# A nanobody against the helices of a STAS domain protein

Our target is a STAS domain-containing protein from Myxococcaceae.

Here is its sequence: MYTFDESLWPLAIVQRSDTTTDSEMESILRSLSKLIHRREPYVLIIDFSRSRPLTHSQRMLLAEHQAQTADLAREYCKGFFVVINSTTARLARAVTSFVRPEADQHEEVASLTEALERAAVRFEQAGVTRGAIIARAQARR

And here is the nanobody we start from: QLQLVESGGGLVQAGGSMRLSCAASRNIFAFTVGWHRQAPGKQRELVAKIFVSSADYADSVKGRFTISRDNTKNTVYLQMNSLKVEDTAVYYCAANDVILDPDYWGQGTQVTVSS

Backbone model:
């Protein structure tokens, strides 16, 4: 199960809970690819704090997605935050071990609120005022 | 660039079975692969699609058709059982790259179900 509200763009938040099906994984990847290809500054947050591990196939899909979008991310991704807790830290590393580390730089944070606060700072530094406003509003919920 | 080649079509009696194959020229792991069909005088319609292990079917074929894949052969199959005359159509294999979003189509294979 996941949530991904595209109306928050240029803030992209994928919140995972429990397991993610292959069909849900397809939907996430298509939505993210569509939004990234708008070629606009964005911040990505992935919340693993309530999720079970991805399957091997799903980890390989993330690796392929990152490999194929690396140039766009290098230019337009202004922040990439992964929300983990102490219980999920090993699971999150397993996911990111299939992601090409040299092609993508993420920061691990302990809560969604912290991720949103850091996202707002990254939007401000990039001059993306709408993104900063959205991130701060999401942090107060 | 991806090439798709369908095989396995032909003539079959109603109630019979047939398996279609779609061979891809390269790895299709991150693709959604599906079968579409077009009957005479009708619009092309999705019959079945598969992404990794997740399959979806049109209501008209549920319980009769099964889509599957063999990634070691870069091949997707459509097993068609309990065939009806209404299943008569040209069947097309299509693949869509989930990440880059281009579509690729095969040339089609005729399936004819006789009463």
């Amino acid at each position: 199960m996941y949530t991904f509200d595209e109306s928050l763009w240029p803030l992209a938040i994928v919140q995972r809970s429990d397991t993610t099906t292959d069909s849900e994984m397809e939907s996430i990847l298509r939505s993210l690819s569509k939004l990234i290809h708008r070629r606009e500054p964005y911040v990505l947050i992935i919340d693993f704090s309530r999720s079970r591990p991805l399957t091997h196939s799903q980890r390989m899909l993330l690796a392929e997605h990152q490999a194929q979008t690396a140039d766009l991310a290098r230019e337009y991704c202004k922040g990439f935050f992964v929300v983990i807790n102490s219980t999920t830290a090993r699971l999150a590393r397993a996911v990111t071990s299939f992601v090409r580390p040299e092609a993508d730089q993420h920061e691990e944070v302990a809560s969604l609120t912290e991720a949103l606060e850091r996202a707002a700072v990254r939007f401000e530094q990039a001059g993306v005022t709408r993104g900063a406003i959205i991130a701060r509003a999401q942090a107060r919920r | 660039q991806l090439q798709l080649v369908e095989s396995g079509g032909g003539l079959v009696q109603a109630g019979g079975s047939m398996r279609l194959s779609c061979a891809a020229s390269r790895n299709i792991f991150a693709f959604t692969v599906g079968w579409h069909r077009q009957a005479p005088g009708k619009q092309r319609e999705l019959v079945a699609k598969i992404f990794v292990s997740s399959a979806d079917y049109a209501d008209s074929v549920k319980g009769r058709f099964t889509i599957s894949r063999d990634n070691t052969k870069n091949t997707v199959y459509l097993q068609m059982n309990s065939l009806k005359v209404e299943d008569t159509a040209v069947y097309y294999c299509a693949a869509n790259d989930v990440i880059l979003d281009p579509d690729y189509w095969g040339q089609g294979t005729q399936v004819t179900v006789s009463s």

The site is helical, formed by target residues between D22 and H37 and between S57 and T69. It mixes charged side chains, such as D22, E26 and R30, with a hydrophobic patch at M60 and L61. Numbering runs sequentially along each chain and follows no antibody scheme. Every structure and outcome here comes from computation, not experiment.

Each candidate is built on the best design so far, which we call the reference, and is compared with it.

## The hydrophobic patch and its surroundings

We begin with F29→L in the binder's CDR1, where phenylalanine rests against target S57, M60 and L61. The candidate ranks better and becomes the reference. Leucine gives up S57 but keeps M60 and L61, so perhaps a branched aliphatic side chain fits this patch more comfortably than a ring.

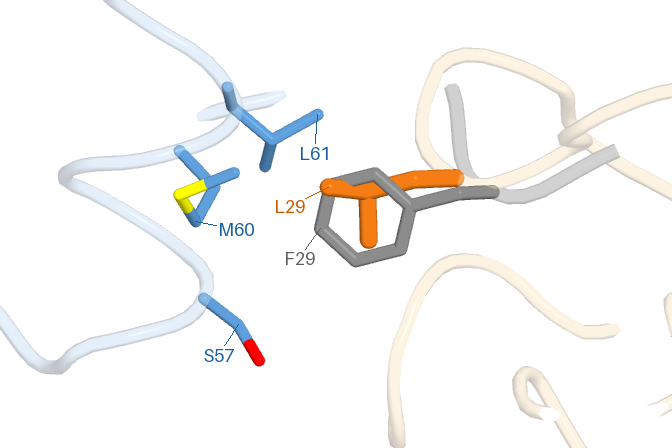
F29→L beside target S57, M60 and L61, with the old side chain in gray, the new one in orange and target residues in blue. The close-ups each come from a single predicted structure, whose polar contacts are dashed; some don't hold up in repeat predictions, and the text doesn't count them.

Now take two edits together, A30→M in CDR1 and I99→N in CDR3. The alanine only grazes target L61 and E64, while the isoleucine lies against E64, H65 and Q68. The pair ranks far worse and is dropped. No reliable binding arrangement emerges. Methionine may crowd the helix, or asparagine may lose useful packing, but we cannot separate the two effects.

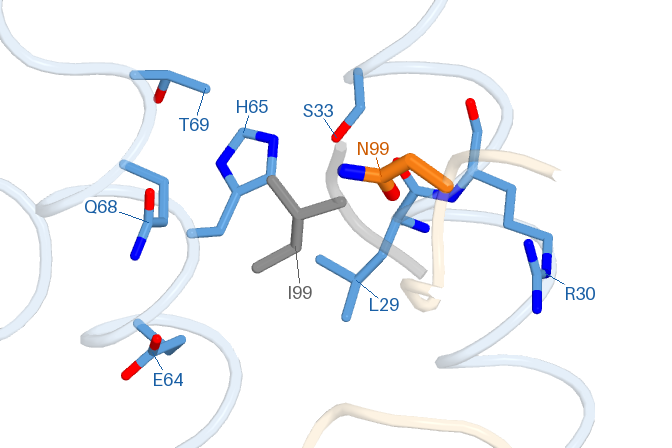
I99→N, laid onto the earlier design's pose, among target L29, R30, S33, E64, H65, Q68 and T69.

## Facing the target's D22, E26 and R30

In CDR2 we have S53→T. This serine hydrogen-bonds to target D22, with a backbone hydrogen bond alongside. Predicted binding is essentially unchanged, and serine stays. Threonine makes both bonds too, which suggests that its hydroxyl does the same job and its extra methyl adds little.

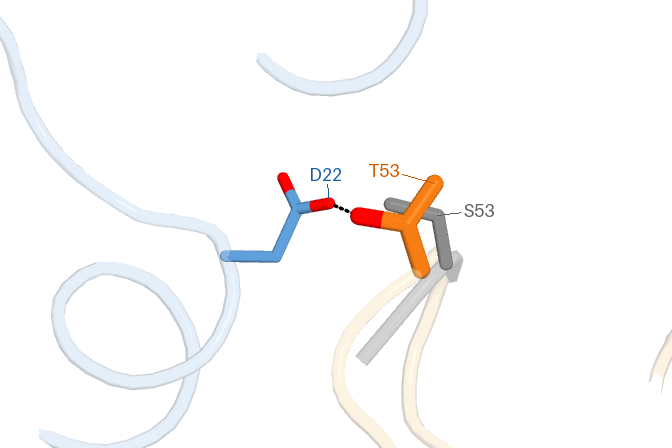
S53→T next to target D22.

What about T32→H in CDR1? Here threonine hydrogen-bonds to both E26 and R30 of the target. The edit is predicted to impair binding severely, so we keep threonine. The variant cannot be placed on the target with confidence. A small hydroxyl can donate to an acid while accepting from an arginine, and a bulkier imidazole probably cannot reproduce that geometry.

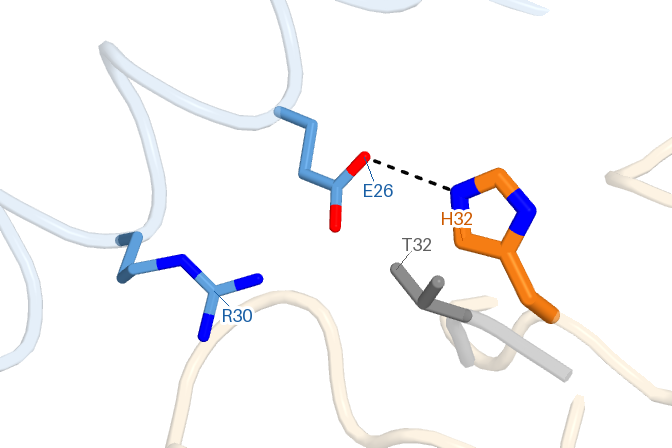
T32→H with target E26 and R30.

Next comes F51→L in CDR2, where the ring sits against target D22, E26 and L61. This candidate ranks far lower and is set aside, with no dependable pose to inspect. Phenylalanine spans both stretches of the site, and leucine, although hydrophobic, may lack the reach and flat surface to do that.

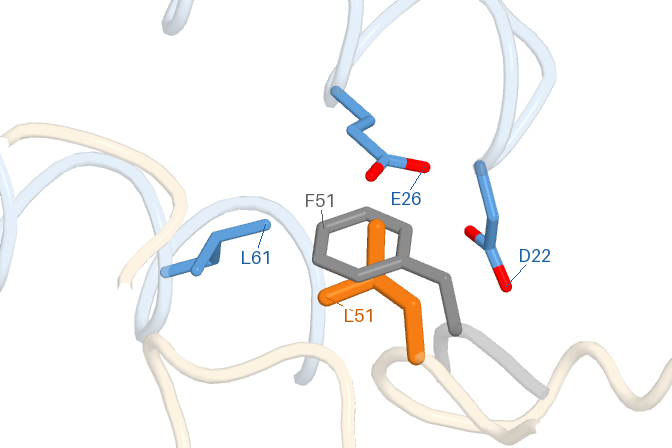
F51→L with target D22, E26 and L61.

## The flank of CDR3 and the CDR2 loop

The edit P102→K changes a CDR3 proline that has no persistent contact with the target. Predicted binding improves, and K102 joins L29 in the reference. Lysine makes no lasting contact either, so the contacts do not explain the gain. A change in loop flexibility or charge is possible, but that is conjecture.

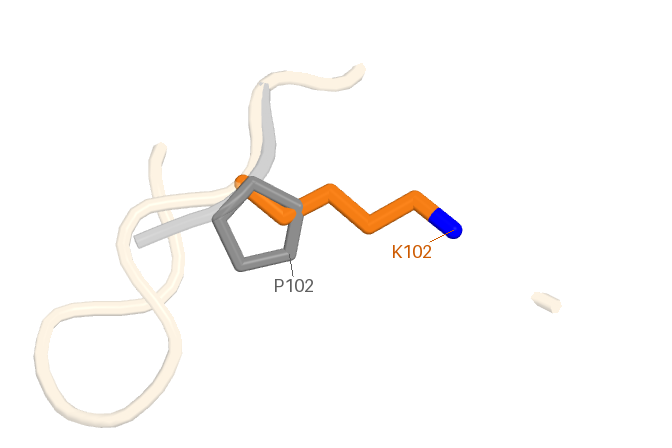
P102→K, with no target residue near enough to be drawn.

Back in CDR2, S54→G replaces a serine nestled against target D22 and S23. It underperforms badly in silico, and serine is retained. The complex has no convincing pose. Glycine removes the side chain and frees the backbone, and either change could unsettle the loop that holds D22.

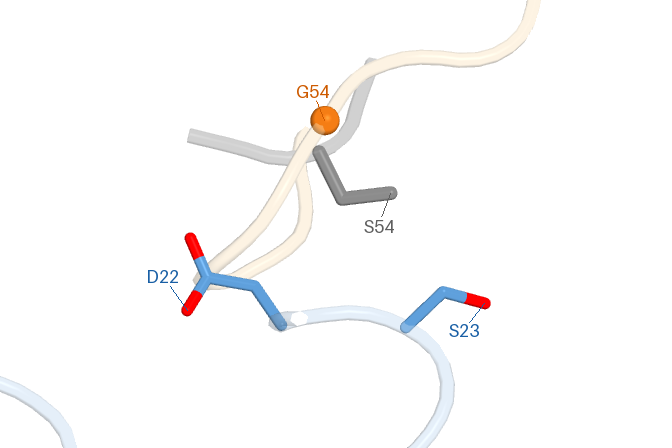
S54→G, laid onto the earlier design's pose, beside target D22 and S23.

With F51→H we return to the binder's ring against target D22, E26 and L61. The candidate ranks far worse, leaving the reference as it is. Its placement is uncertain. Histidine is aromatic but smaller and more polar, so having a ring is apparently not enough.

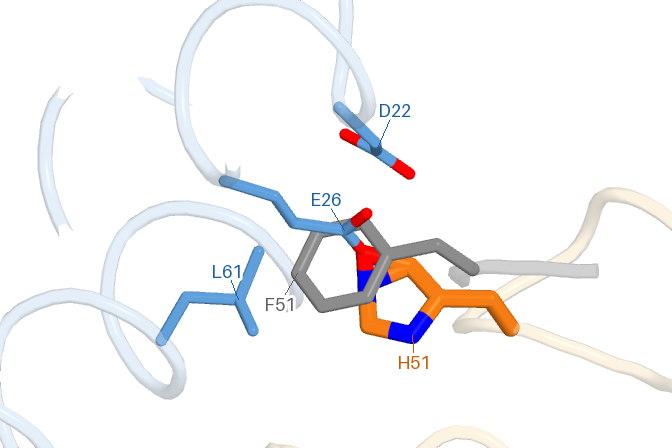
F51→H with target D22, E26 and L61.

F51→N puts an amide in place of that same phenylalanine, with its same three target neighbours. Predicted binding is sharply reduced, and phenylalanine stays. Again there is no trustworthy pose. Taken together, leucine, histidine and asparagine suggest that this position needs a side chain that is both large and nonpolar.

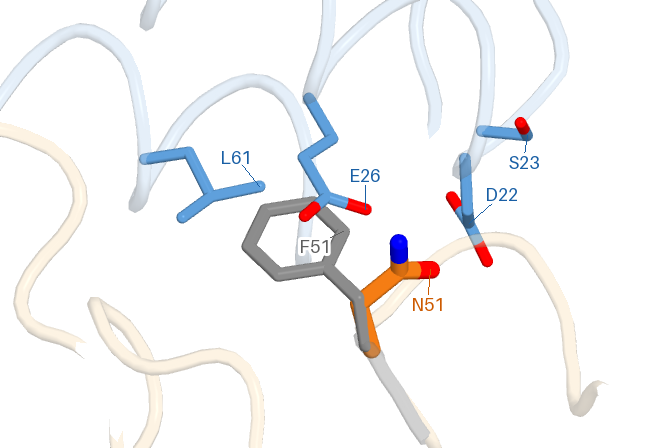
F51→N, laid onto the earlier design's pose, near target D22, S23, E26 and L61.

Now consider S54→L, at the binder's serine that touches target D22 and S23. It ranks far lower and is discarded. Leucine still meets S23 but loses D22. Since glycine also fares poorly, the likely preference is for a small polar side chain beside this acidic spot.

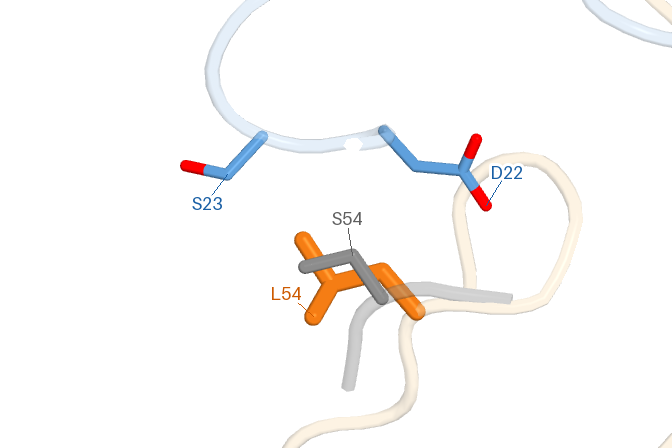
S54→L beside target D22 and S23.

## CDR3 and CDR1 along the helices

L100→D introduces a charge into CDR3, where the reference's leucine only brushes target H37 and Q68. The ranking is about the same, and the reference stands. Aspartate holds no regular contact with the target, which implies that the leucine contributes little.

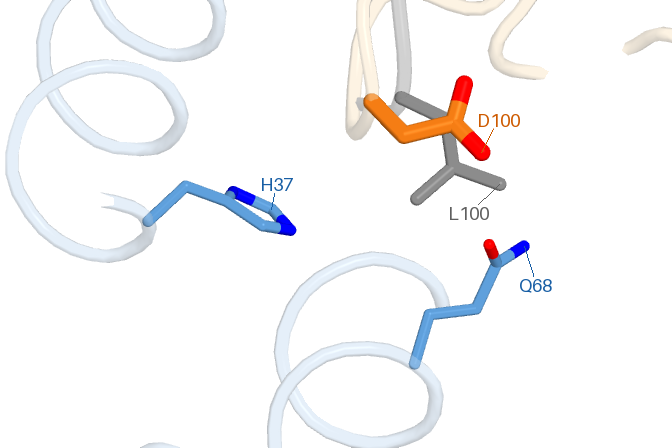
L100→D near target H37 and Q68.

One residue along the binder is D101→T. This aspartate forms a salt bridge with target R30 in the starting design, though in the reference it makes only glancing contact. Predicted binding hardly moves, and we keep aspartate. Threonine has no sustained target contact, so the charge pairing seems dispensable in this setting.

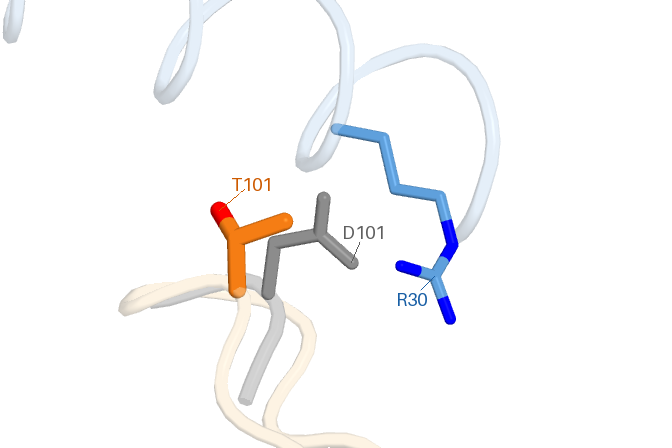
D101→T near target R30.

Then we have I99→T, at the binder's isoleucine lying along target E64, H65 and Q68. The candidate ranks roughly level with the reference and is not adopted. Threonine loses E64, stays against H65 and Q68, and adds a hydrogen bond to Q68. It shares isoleucine's branching near the backbone, and the new bond may offset the lost packing.

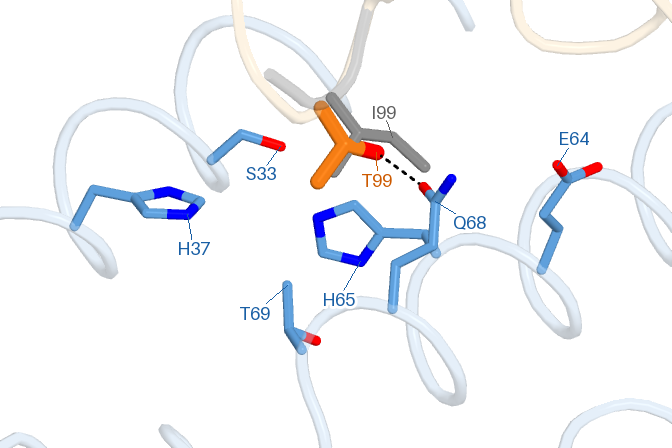
I99→T among target S33, H37, E64, H65, Q68 and T69.

Over in CDR1, L29→G edits the leucine that leans on target M60 and L61. This ranks worse, so leucine remains. Glycine is left with just a faint touch on L61. Leucine outranks both phenylalanine and glycine here, which points to a medium-sized hydrophobic side chain as the better fit.

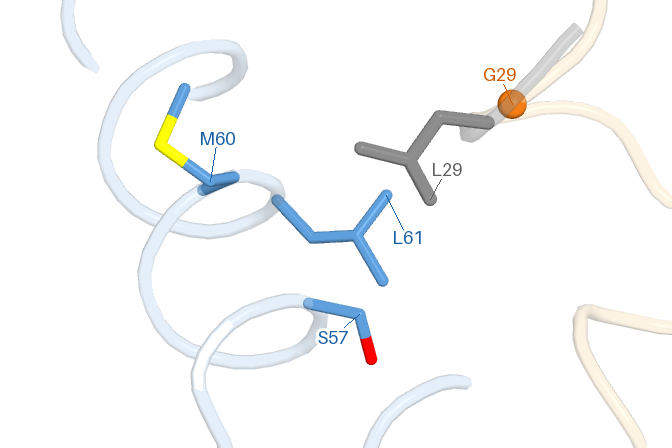
Binder L29→G beside target S57, M60 and L61.

In CDR3, D97→N now arrives together with L100→D. The old aspartate skims target R30 and Q68, and the old leucine skims H37 and Q68. The pair outperforms the reference in silico, and both edits are kept. Binder N97 hydrogen-bonds to target Q68, while D100 makes only marginal contact with H37. An amide can both donate and accept hydrogen bonds, which suits a glutamine partner. Because L100→D alone changes little on the same reference, D97→N probably drives the gain, though the two may cooperate.

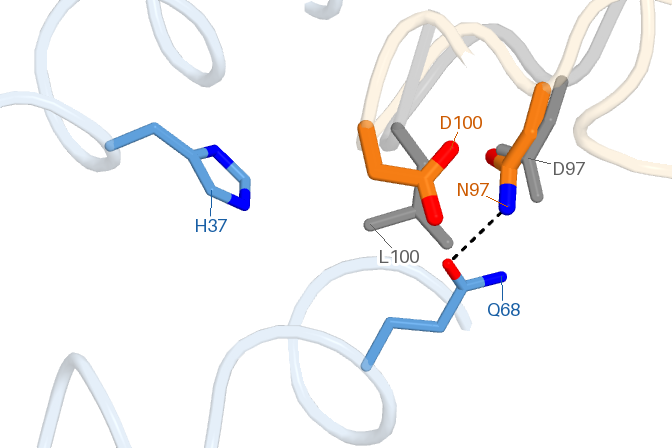
D97→N and L100→D with target H37 and Q68.

## The whole interface

The best design overall carries F29→L, D97→N, L100→D and P102→K. It ranks far better than the start, and its interface is predicted with confidence.

Here is its sequence: QLQLVESGGGLVQAGGSMRLSCAASRNILAFTVGWHRQAPGKQRELVAKIFVSSADYADSVKGRFTISRDNTKNTVYLQMNSLKVEDTAVYYCAANNVIDDKDYWGQGTQVTVSS

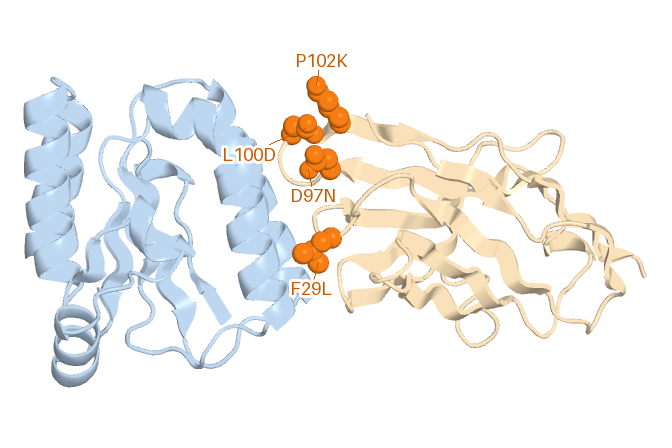
The final complex, with the target in pale blue, the binder in pale orange and the side chains that differ from the start as orange spheres.

So what does this target want from a binder? In CDR2, the predictions favor a large nonpolar ring at 51, bridging target D22, E26 and L61, with V52 beside it on D22 and L61. They favor small hydroxyl side chains around target D22: serine or threonine at 53, and serine at 54. In CDR1, they favor threonine at 32, bonding to target E26 and R30, and leucine at 29, covering M60 and L61.

In CDR3, the modelled interface has N96 hydrogen-bonded to target R30 and V98 against target L29 and R30, though these binder positions, like 52, go untested. An amide at 97 appears to suit target Q68, and either isoleucine or threonine serves at 99. Positions 100 and 101 look tolerant, even though D101 forms its salt bridge with target R30 in the final model. Lysine is favored over proline at 102 without an evident contact.

The predictions argue against a smaller or more polar residue at binder position 51, histidine at 32, glycine at 29 or 54, leucine at 54, and methionine at 30 combined with asparagine at 99. They favor preserving the close fit around target D22 and E26, and seeking gains at the hydrophobic patch and in CDR3.